The target is small ribosomal subunit protein uS17, or possibly one domain of it.

Target sequence: MSVPSSANSTPNPPRNRRKTEVGLVTSDKMNKTRRVEIERLVPHPKYGKFVRRRTVCHVHDEHNETRVGDLVEIMETRPLSKLKRWRFVRIVRPGVRHGEAVAASTEE

Starting nanobody, numbered sequentially along the chain: DVQLVESGGGLVQPGGSLRLSCAYSGSGYGLSYNDWYRQAPGKERELVAGIVIMYSPPADSTNYADSVKGRFTISRDSAKNTVYLQMNSLKPEDTAVYYCNAYFMTFSGLKEYWGQGTQVTVSS

The predicted pose of the binder on its target:
């Protein structure tokens, strides 16, 4: 006795409808939290020209992987705190790193 | 669409200087980040210098790999749509193809562009 299989198994709507953005890490002082600035072009409401708008996002970085200067992809998430509504996805472009690109001697 | 054209490479003696240029053209709305990379034969591409463009004060933020700090200077001339890498006190180790990499803000967000590269050879 076989149960008819659903001909169109529809999974729950994917959570990948969450918004993603790319921004620059401007602070890495907090544990598991990064300050990230996102830039966008938006139309000026009066003059039809485009201006840059900058938005600060507080981003969860579970393993403290990112540093100031990194360009990162971030994704909207459920609020993790009052200010933290984004999580780190990947580094798009790393900033300058000590010790890996060249011998990182810090001697004067 | 944005196009990046590097120039200023060439052959130079150790201790000499070169200035690389990265001229950009096309319909982009503005440069956000510009980096210089280099790749020597048989080596991985490495970040040499970068600039974050700040359209309001204070000033642009620059970063340099430790191997070039104090010898290389990144700068820009927005009136000429050009970013420069001034390379002083050149060493044979600086021999590489140098690439301009840039991110421009567009209506669909940041978009990445690469130049074709310019050869720098430091040799007697």
């Amino acid at each position: 006795m076989s149960v008819p299989s659903s001909a169109n198994s529809t999974p729950n709507p994917p959570r990948n409808r969450r918004k993603t953005e790319v921004g620059l890490v401007t602070s890495d002082k907090m544990n598991k939290t990064r300050r990230v600035e996102i830039e966008r072009l938006v139309p000026h409401p009066k003059y039809g020209k485009f201006v840059r708008r900058r938005t600060v996002c507080h981003v969860h970085d579970e393993h403290n992987e990112t540093r100031v200067g990194d360009l990162v992809e971030i994704m909207e998430t459920r609020p993790l705190s009052k200010l933290k509504r984004w999580r780190f996805v990947r580094i798009v472009r790393p900033g300058v790193r000590h010790g890996e690109a060249v011998a990182a001697s810090t001697e004067e | 669409d944005v196009q990046l054209v590097e120039s200023g490479g060439g052959l130079v003696q150790p201790g000499g200087s070169l200035r690389l240029s990265c001229a950009y053209s096309g319909s982009g709305y503005g440069l956000s980040y510009n980096d210089w990379y280099r790749q020597a034969p048989g080596k991985e591409r490495e970040l040499v210098a970068g600039i974050v463009i700040m359209y309001s004060p204070p000033a642009d933020s620059t970063n340099y790999a430790d191997s070039v700090k104090g010898r290389f200077t990144i700068s820009r001339d927005s009136a000429k749509n050009t970013v420069y890498l001034q390379m002083n006190s050149l060493k044979p180790e600086d021999t590489a193809v140098y690439y301009c990499n840039a991110y421009f803000m567009t209506f669909s967000g940041l978009k990445e562009y690469w130049g074709q590269g310019t050869q720098v050879t430091v040799s007697s």

All structures and outcomes here are predictions from a structural model, and none has been checked by experiment.

## Step 1: Y33→L

The mutation Y33→L in the nanobody's CDR1 is predicted to be harmful. The tyrosine rests against target residues L24 and L71, and with leucine the model finds no reliable binding pose. Leucine is hydrophobic too, so the broad ring probably supplies a shape or reach that it cannot match. The starting sequence remains the working design.

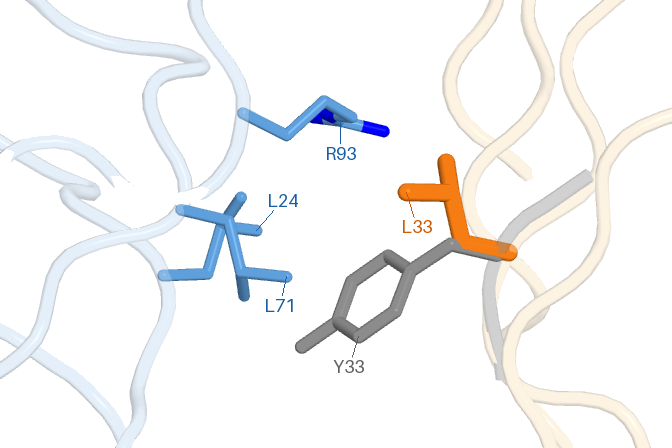
Y33→L laid onto the earlier pose, with the old side chain in gray, the new one in orange and target residues L24, L71 and R93 in blue. These views use one predicted model apiece and draw its polar contacts as dashes; the text follows the consensus of the predictions, so the two can differ.

## Step 2: G30→H and D35→E

With G30→H and D35→E together in CDR1, the design scores far below the working design. G30 had made a backbone hydrogen bond to target R52, and D35 a salt bridge with target R93. The variant cannot be placed with confidence. Histidine may restrict a flexible stretch of backbone, or the longer glutamate may misplace its charge, but this pair cannot tell us which.

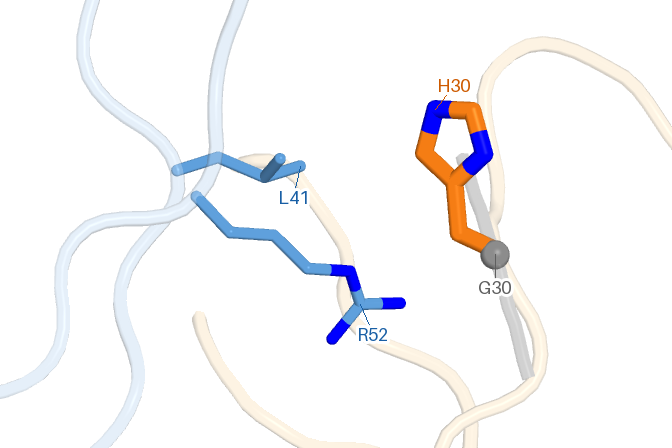
G30→H overlaid on the earlier pose, near target L41 and R52.

## Step 3: M105→W

The modelled interface deteriorates sharply with M105→W in CDR3. Methionine lies among target E39, R40, L41 and R52, where its flexible chain can follow an uneven surface. No trustworthy pose emerges with tryptophan, whose rigid rings may be too bulky for the space.

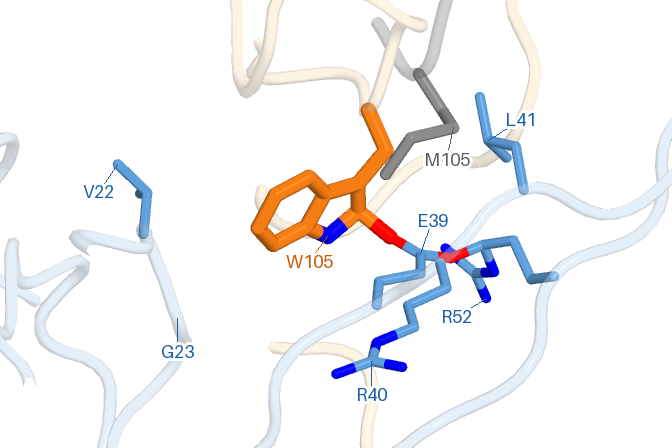
M105→W with target V22, E39, R40, L41 and R52.

## Step 4: L31→D

L31→D in CDR1 is predicted to be very harmful. The leucine only grazes target R52, and an acid beside an arginine might seem attractive, yet the pose becomes uncertain. The contacts do not explain so large a loss. Perhaps leucine helps to shape its own loop.

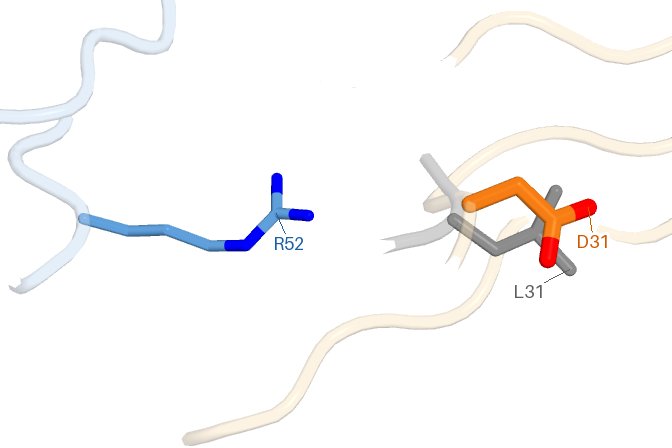
L31→D superimposed on the earlier pose, beside target R52.

## Step 5: L31→M and L110→D

Pairing L31→M in CDR1 with L110→D in CDR3 scores far below the working design and leaves no dependable pose. The first is a mild exchange at a residue that just brushes target R52. The second puts a charge where leucine sat against the hydrophobic target residues V22 and L71. That makes it the likelier cause, though neither is tested alone.

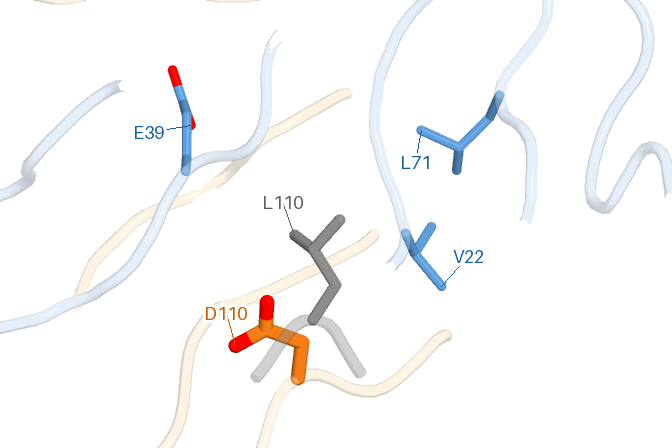
L110→D laid onto the earlier pose, with target V22, E39 and L71.

## Step 6: Y29→H

Y29→H in CDR1 is predicted to be harmless, scoring about level with the working design. Tyrosine leans on target L41 and F50. With histidine the nanobody shifts, and the residue instead makes a backbone hydrogen bond to target R52. The new arrangement may offset the lost packing, but there is no gain and Y29 stays.

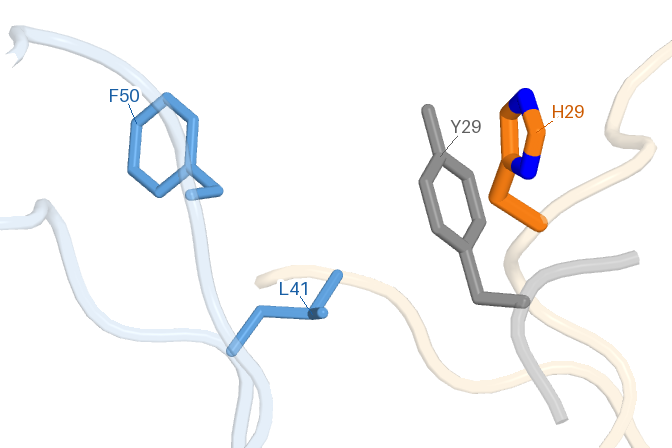
Y29→H near target L41 and F50.

## Step 7: Y33→D

With Y33→D, the modelled interface deteriorates badly and no convincing pose remains. Aspartate removes the CDR1 ring that covered target L24 and L71, and offers those leucines a charge that prefers water. Leucine here was harmful and aspartate is more so, which suggests that both size and nonpolar surface matter.

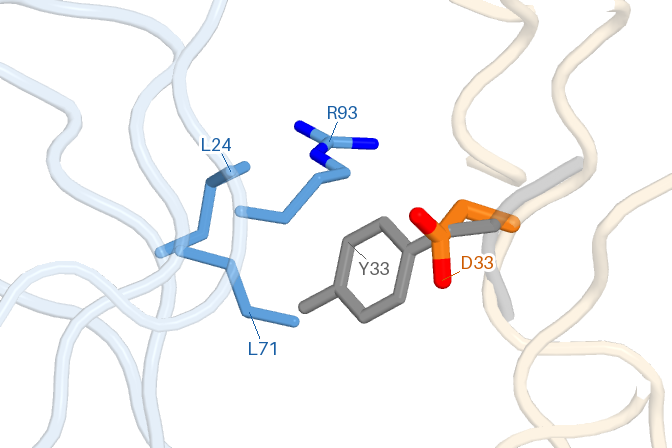
Y33→D overlaid on the earlier pose, with target L24, L71 and R93.

## Step 8: F107→Y

The CDR3 mutation F107→Y leaves the score essentially unchanged. Both rings sit against target F50, so the added hydroxyl appears to be tolerated without contributing anything. The working design keeps its phenylalanine.

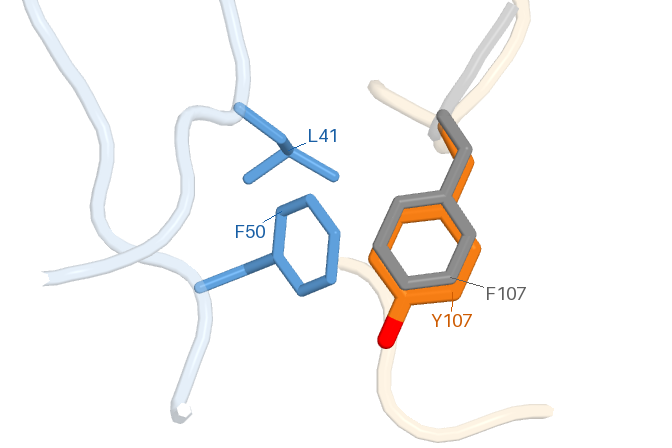
F107→Y beside target L41 and F50.

## Step 9: Y55→D and Y103→I

Y55→D in CDR2 and Y103→I in CDR3 are together predicted to be very harmful. Y55 had both lain against target R52 and hydrogen-bonded to it, while Y103 met target L71. Aspartate could in principle pair with arginine, and isoleucine with leucine, but the model cannot settle on a pose. The loss of either broad ring could be responsible.

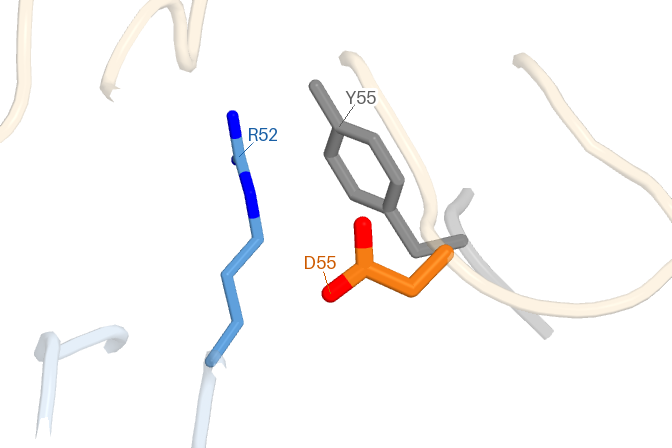
Y55→D next to target R52.

## Step 10: M105→D

M105→D scores far below the working design, with no reliable pose. Although target R40 and R52 are positive, this CDR3 methionine also touches hydrophobic L41 and acidic E39. A short acid would cover less of that surface and could be repelled by E39. Taken with the tryptophan result, this suggests a site suited to a slim, flexible, uncharged side chain.

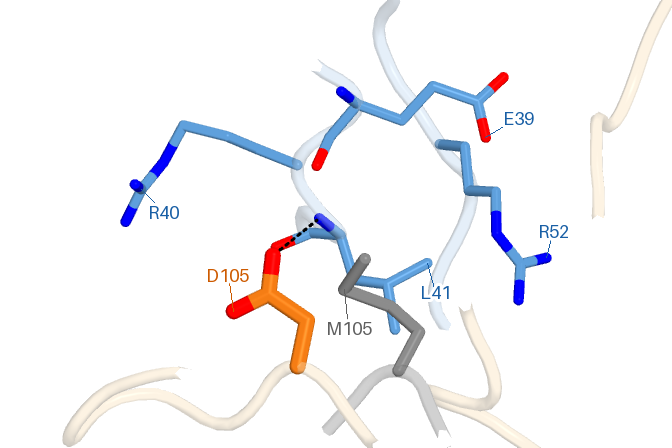
M105→D among target E39, R40, L41 and R52.

## Step 11: L110→Y

The modelled interface improves with L110→Y in CDR3. Tyrosine keeps leucine's partners, target V22 and L71, and its larger ring may cover them more fully.

Other contacts adjust as well. The nanobody's F107 now reaches target L41, while its G30 loses the hydrogen bond to target R52, D35 no longer packs against target R93, and V52 leaves target L24. The net effect is favorable, and Y110 enters the working design.

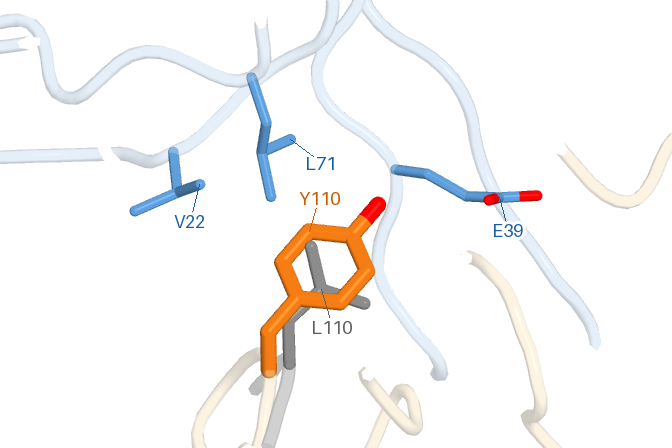
L110→Y with target V22, E39 and L71.

## Step 12: Y110→R

Y110→R is predicted to be strongly harmful. The newly installed tyrosine lies on target V22 and L71, whereas the arginine variant has no credible pose. Arginine is long, but its charged tip is probably a poor match for this hydrophobic patch. That reading also fits the loss seen when aspartate appeared here in step 5. Y110 stays.

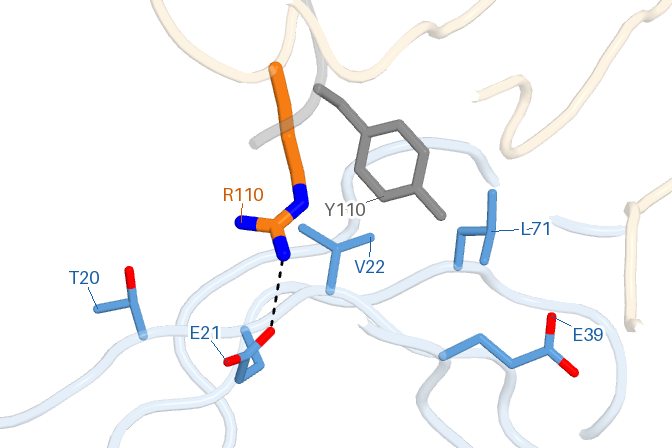
Y110→R near target T20, E21, V22, E39 and L71.

## Step 13: F107→M and E112→Q

With F107→M and E112→Q, both in CDR3, the design scores above the working design. Methionine keeps phenylalanine's contacts with target L41 and F50, so an aromatic ring seems unnecessary here. Position 112 has no lasting contact with the target before or after. Meanwhile, the nanobody's Y103 comes away from target L71.

A flexible methionine may fit better, or removing a negative charge may affect the loop indirectly. The contacts do not settle which mutation helps, and both are carried forward.

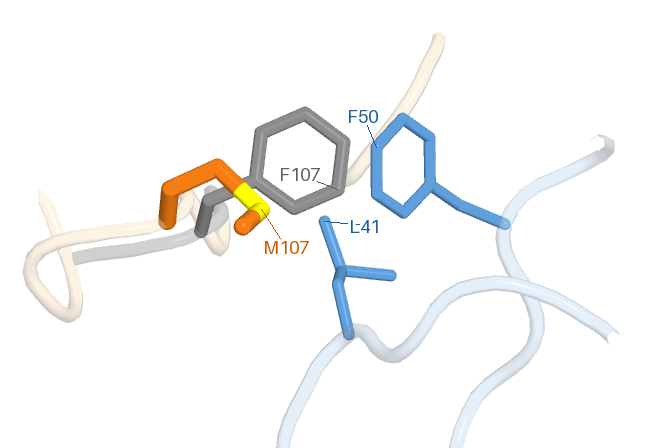
F107→M against target L41 and F50.

## Step 14: N34→G

N34→G in CDR1 scores below the working design. Asparagine has no persistent contact with the target, and glycine only skims target R93, so no lost contact accounts for the drop. Glycine may loosen the backbone between the nanobody's Y33 and D35, which both engage the target.

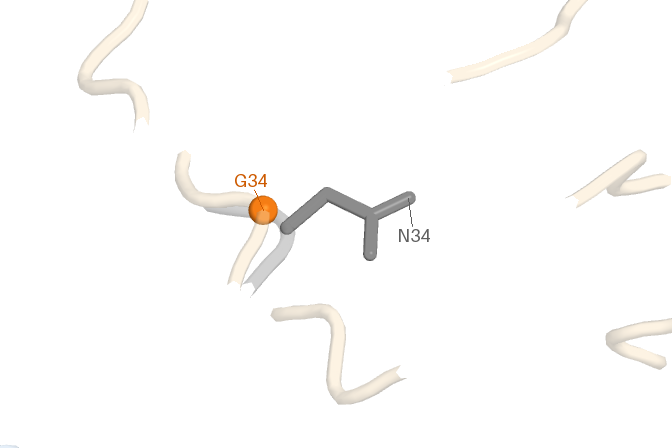
N34→G, with no target residue close enough to be drawn.

## Step 15: Y103→H and T106→S

The modelled interface deteriorates greatly under the CDR3 pair Y103→H and T106→S. In the working design, Y103 hydrogen-bonds to the backbone of target V92 and lies along target R93. Histidine holds neither contact, while position 106 touches target L41 only lightly as either residue.

The nanobody shifts, bringing its V52 onto target L24 and its M54 onto target E37 and E39, but taking Y110 off target L71. The contacts point toward the loss of Y103 as the cause, though the serine cannot be ruled out.

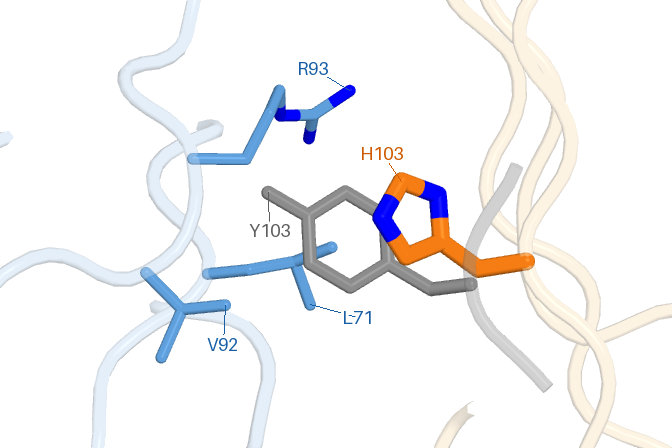
Y103→H with target L71, V92 and R93.

## Step 16: Y29→E and P57→Y

Combining Y29→E in CDR1 with P57→Y in CDR2 is predicted to be very harmful. Y29 had rested on target L41 and hydrogen-bonded to the backbone of target F50, but glutamate keeps only a faint touch on L41. At position 57, proline's slight contact with target R54 disappears.

In the shifted pose, the nanobody's Y33 hydrogen-bonds to the backbone of target G69, and Y103 packs against target L71 and V92. However, framework L47 leaves target V96, and framework D66 loses its hydrogen bond to target H98. Since histidine was tolerated at 29, the trouble may be glutamate's charge, or the loss of proline's stiffening effect on CDR2.

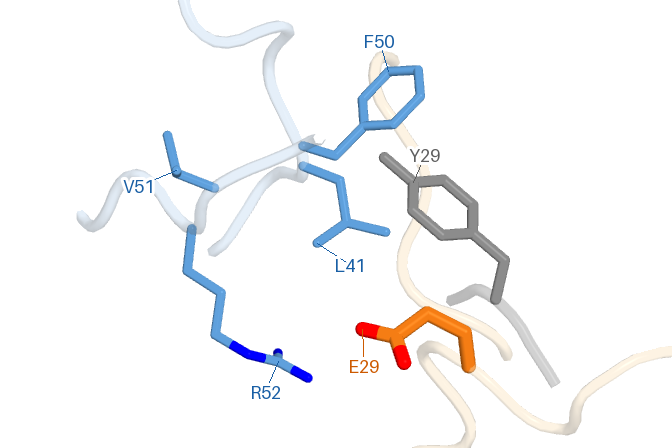
Y29→E near target L41, F50, V51 and R52.

## Step 17: L31→Y and I51→K

L31→Y in CDR1 with I51→K in CDR2 scores far below the working design, and the pose becomes unreliable. The original residues only brush the target, L31 at R52 and I51 at R93. Tyrosine may crowd its surroundings, and lysine may be repelled by R93 or disturb the nanobody's own packing, but the effects cannot be separated.

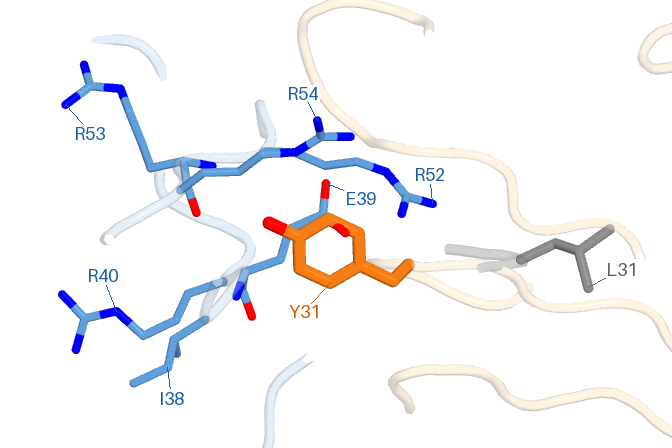
L31→Y laid onto the earlier pose, near target E39, R40, R52 and R54.

## The resulting design

The best design overall is the one from step 13, carrying L110→Y, F107→M and E112→Q. It scores far above the starting nanobody, and the model has moderate confidence in its interface.

Final sequence: DVQLVESGGGLVQPGGSLRLSCAYSGSGYGLSYNDWYRQAPGKERELVAGIVIMYSPPADSTNYADSVKGRFTISRDSAKNTVYLQMNSLKPEDTAVYYCNAYFMTMSGYKQYWGQGTQVTVSS

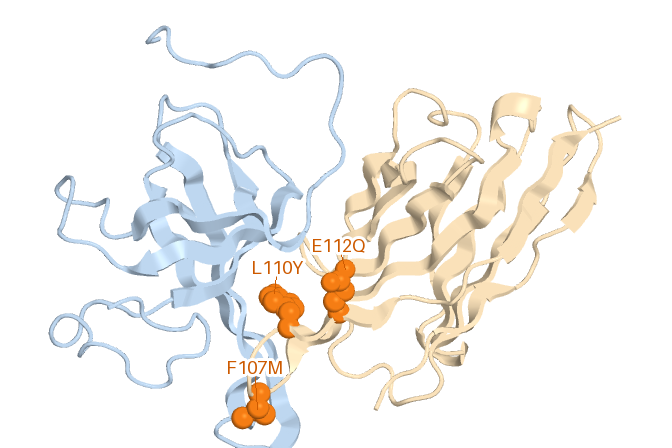
The whole final complex, with the target in pale blue, the nanobody in pale orange and the side chains that differ from the start as orange spheres.

## What the target wants from a binder

The predictions favor broad, uncharged side chains over the target's hydrophobic strand residues. Nanobody Y110 covers V22 and L71, and Y33 covers L24 and L71 while also reaching R93. Tyrosine does better than leucine at both positions.

Around target L41, the favored design uses flexible methionines. Nanobody M105 lies along E39, R40 and L41, and tolerates neither tryptophan nor aspartate. M107 meets L41 and F50, a more forgiving site where aromatic rings also fit. Nanobody Y29 adds to this patch, though histidine did about as well when tried.

Polar contacts complete the modelled interface. Nanobody G30 and S32 hydrogen-bond to target R52, D35 pairs with target R93, and Y103 hydrogen-bonds to the backbone of target V92. In CDR2, the backbones of M54 and Y55 hydrogen-bond to target R54, and the Y55 ring now rests on target L24 and T26. The framework takes part too, with L47 and N63 against target V96 and D66 bonded to target H98. These contacts are less well tested individually.

The predictions argue against charges at nanobody positions 33, 105 and 110, and against adding acids simply because the target is rich in arginine. They also favor keeping L31 and N34, which hardly touch the target but may support the loop that does.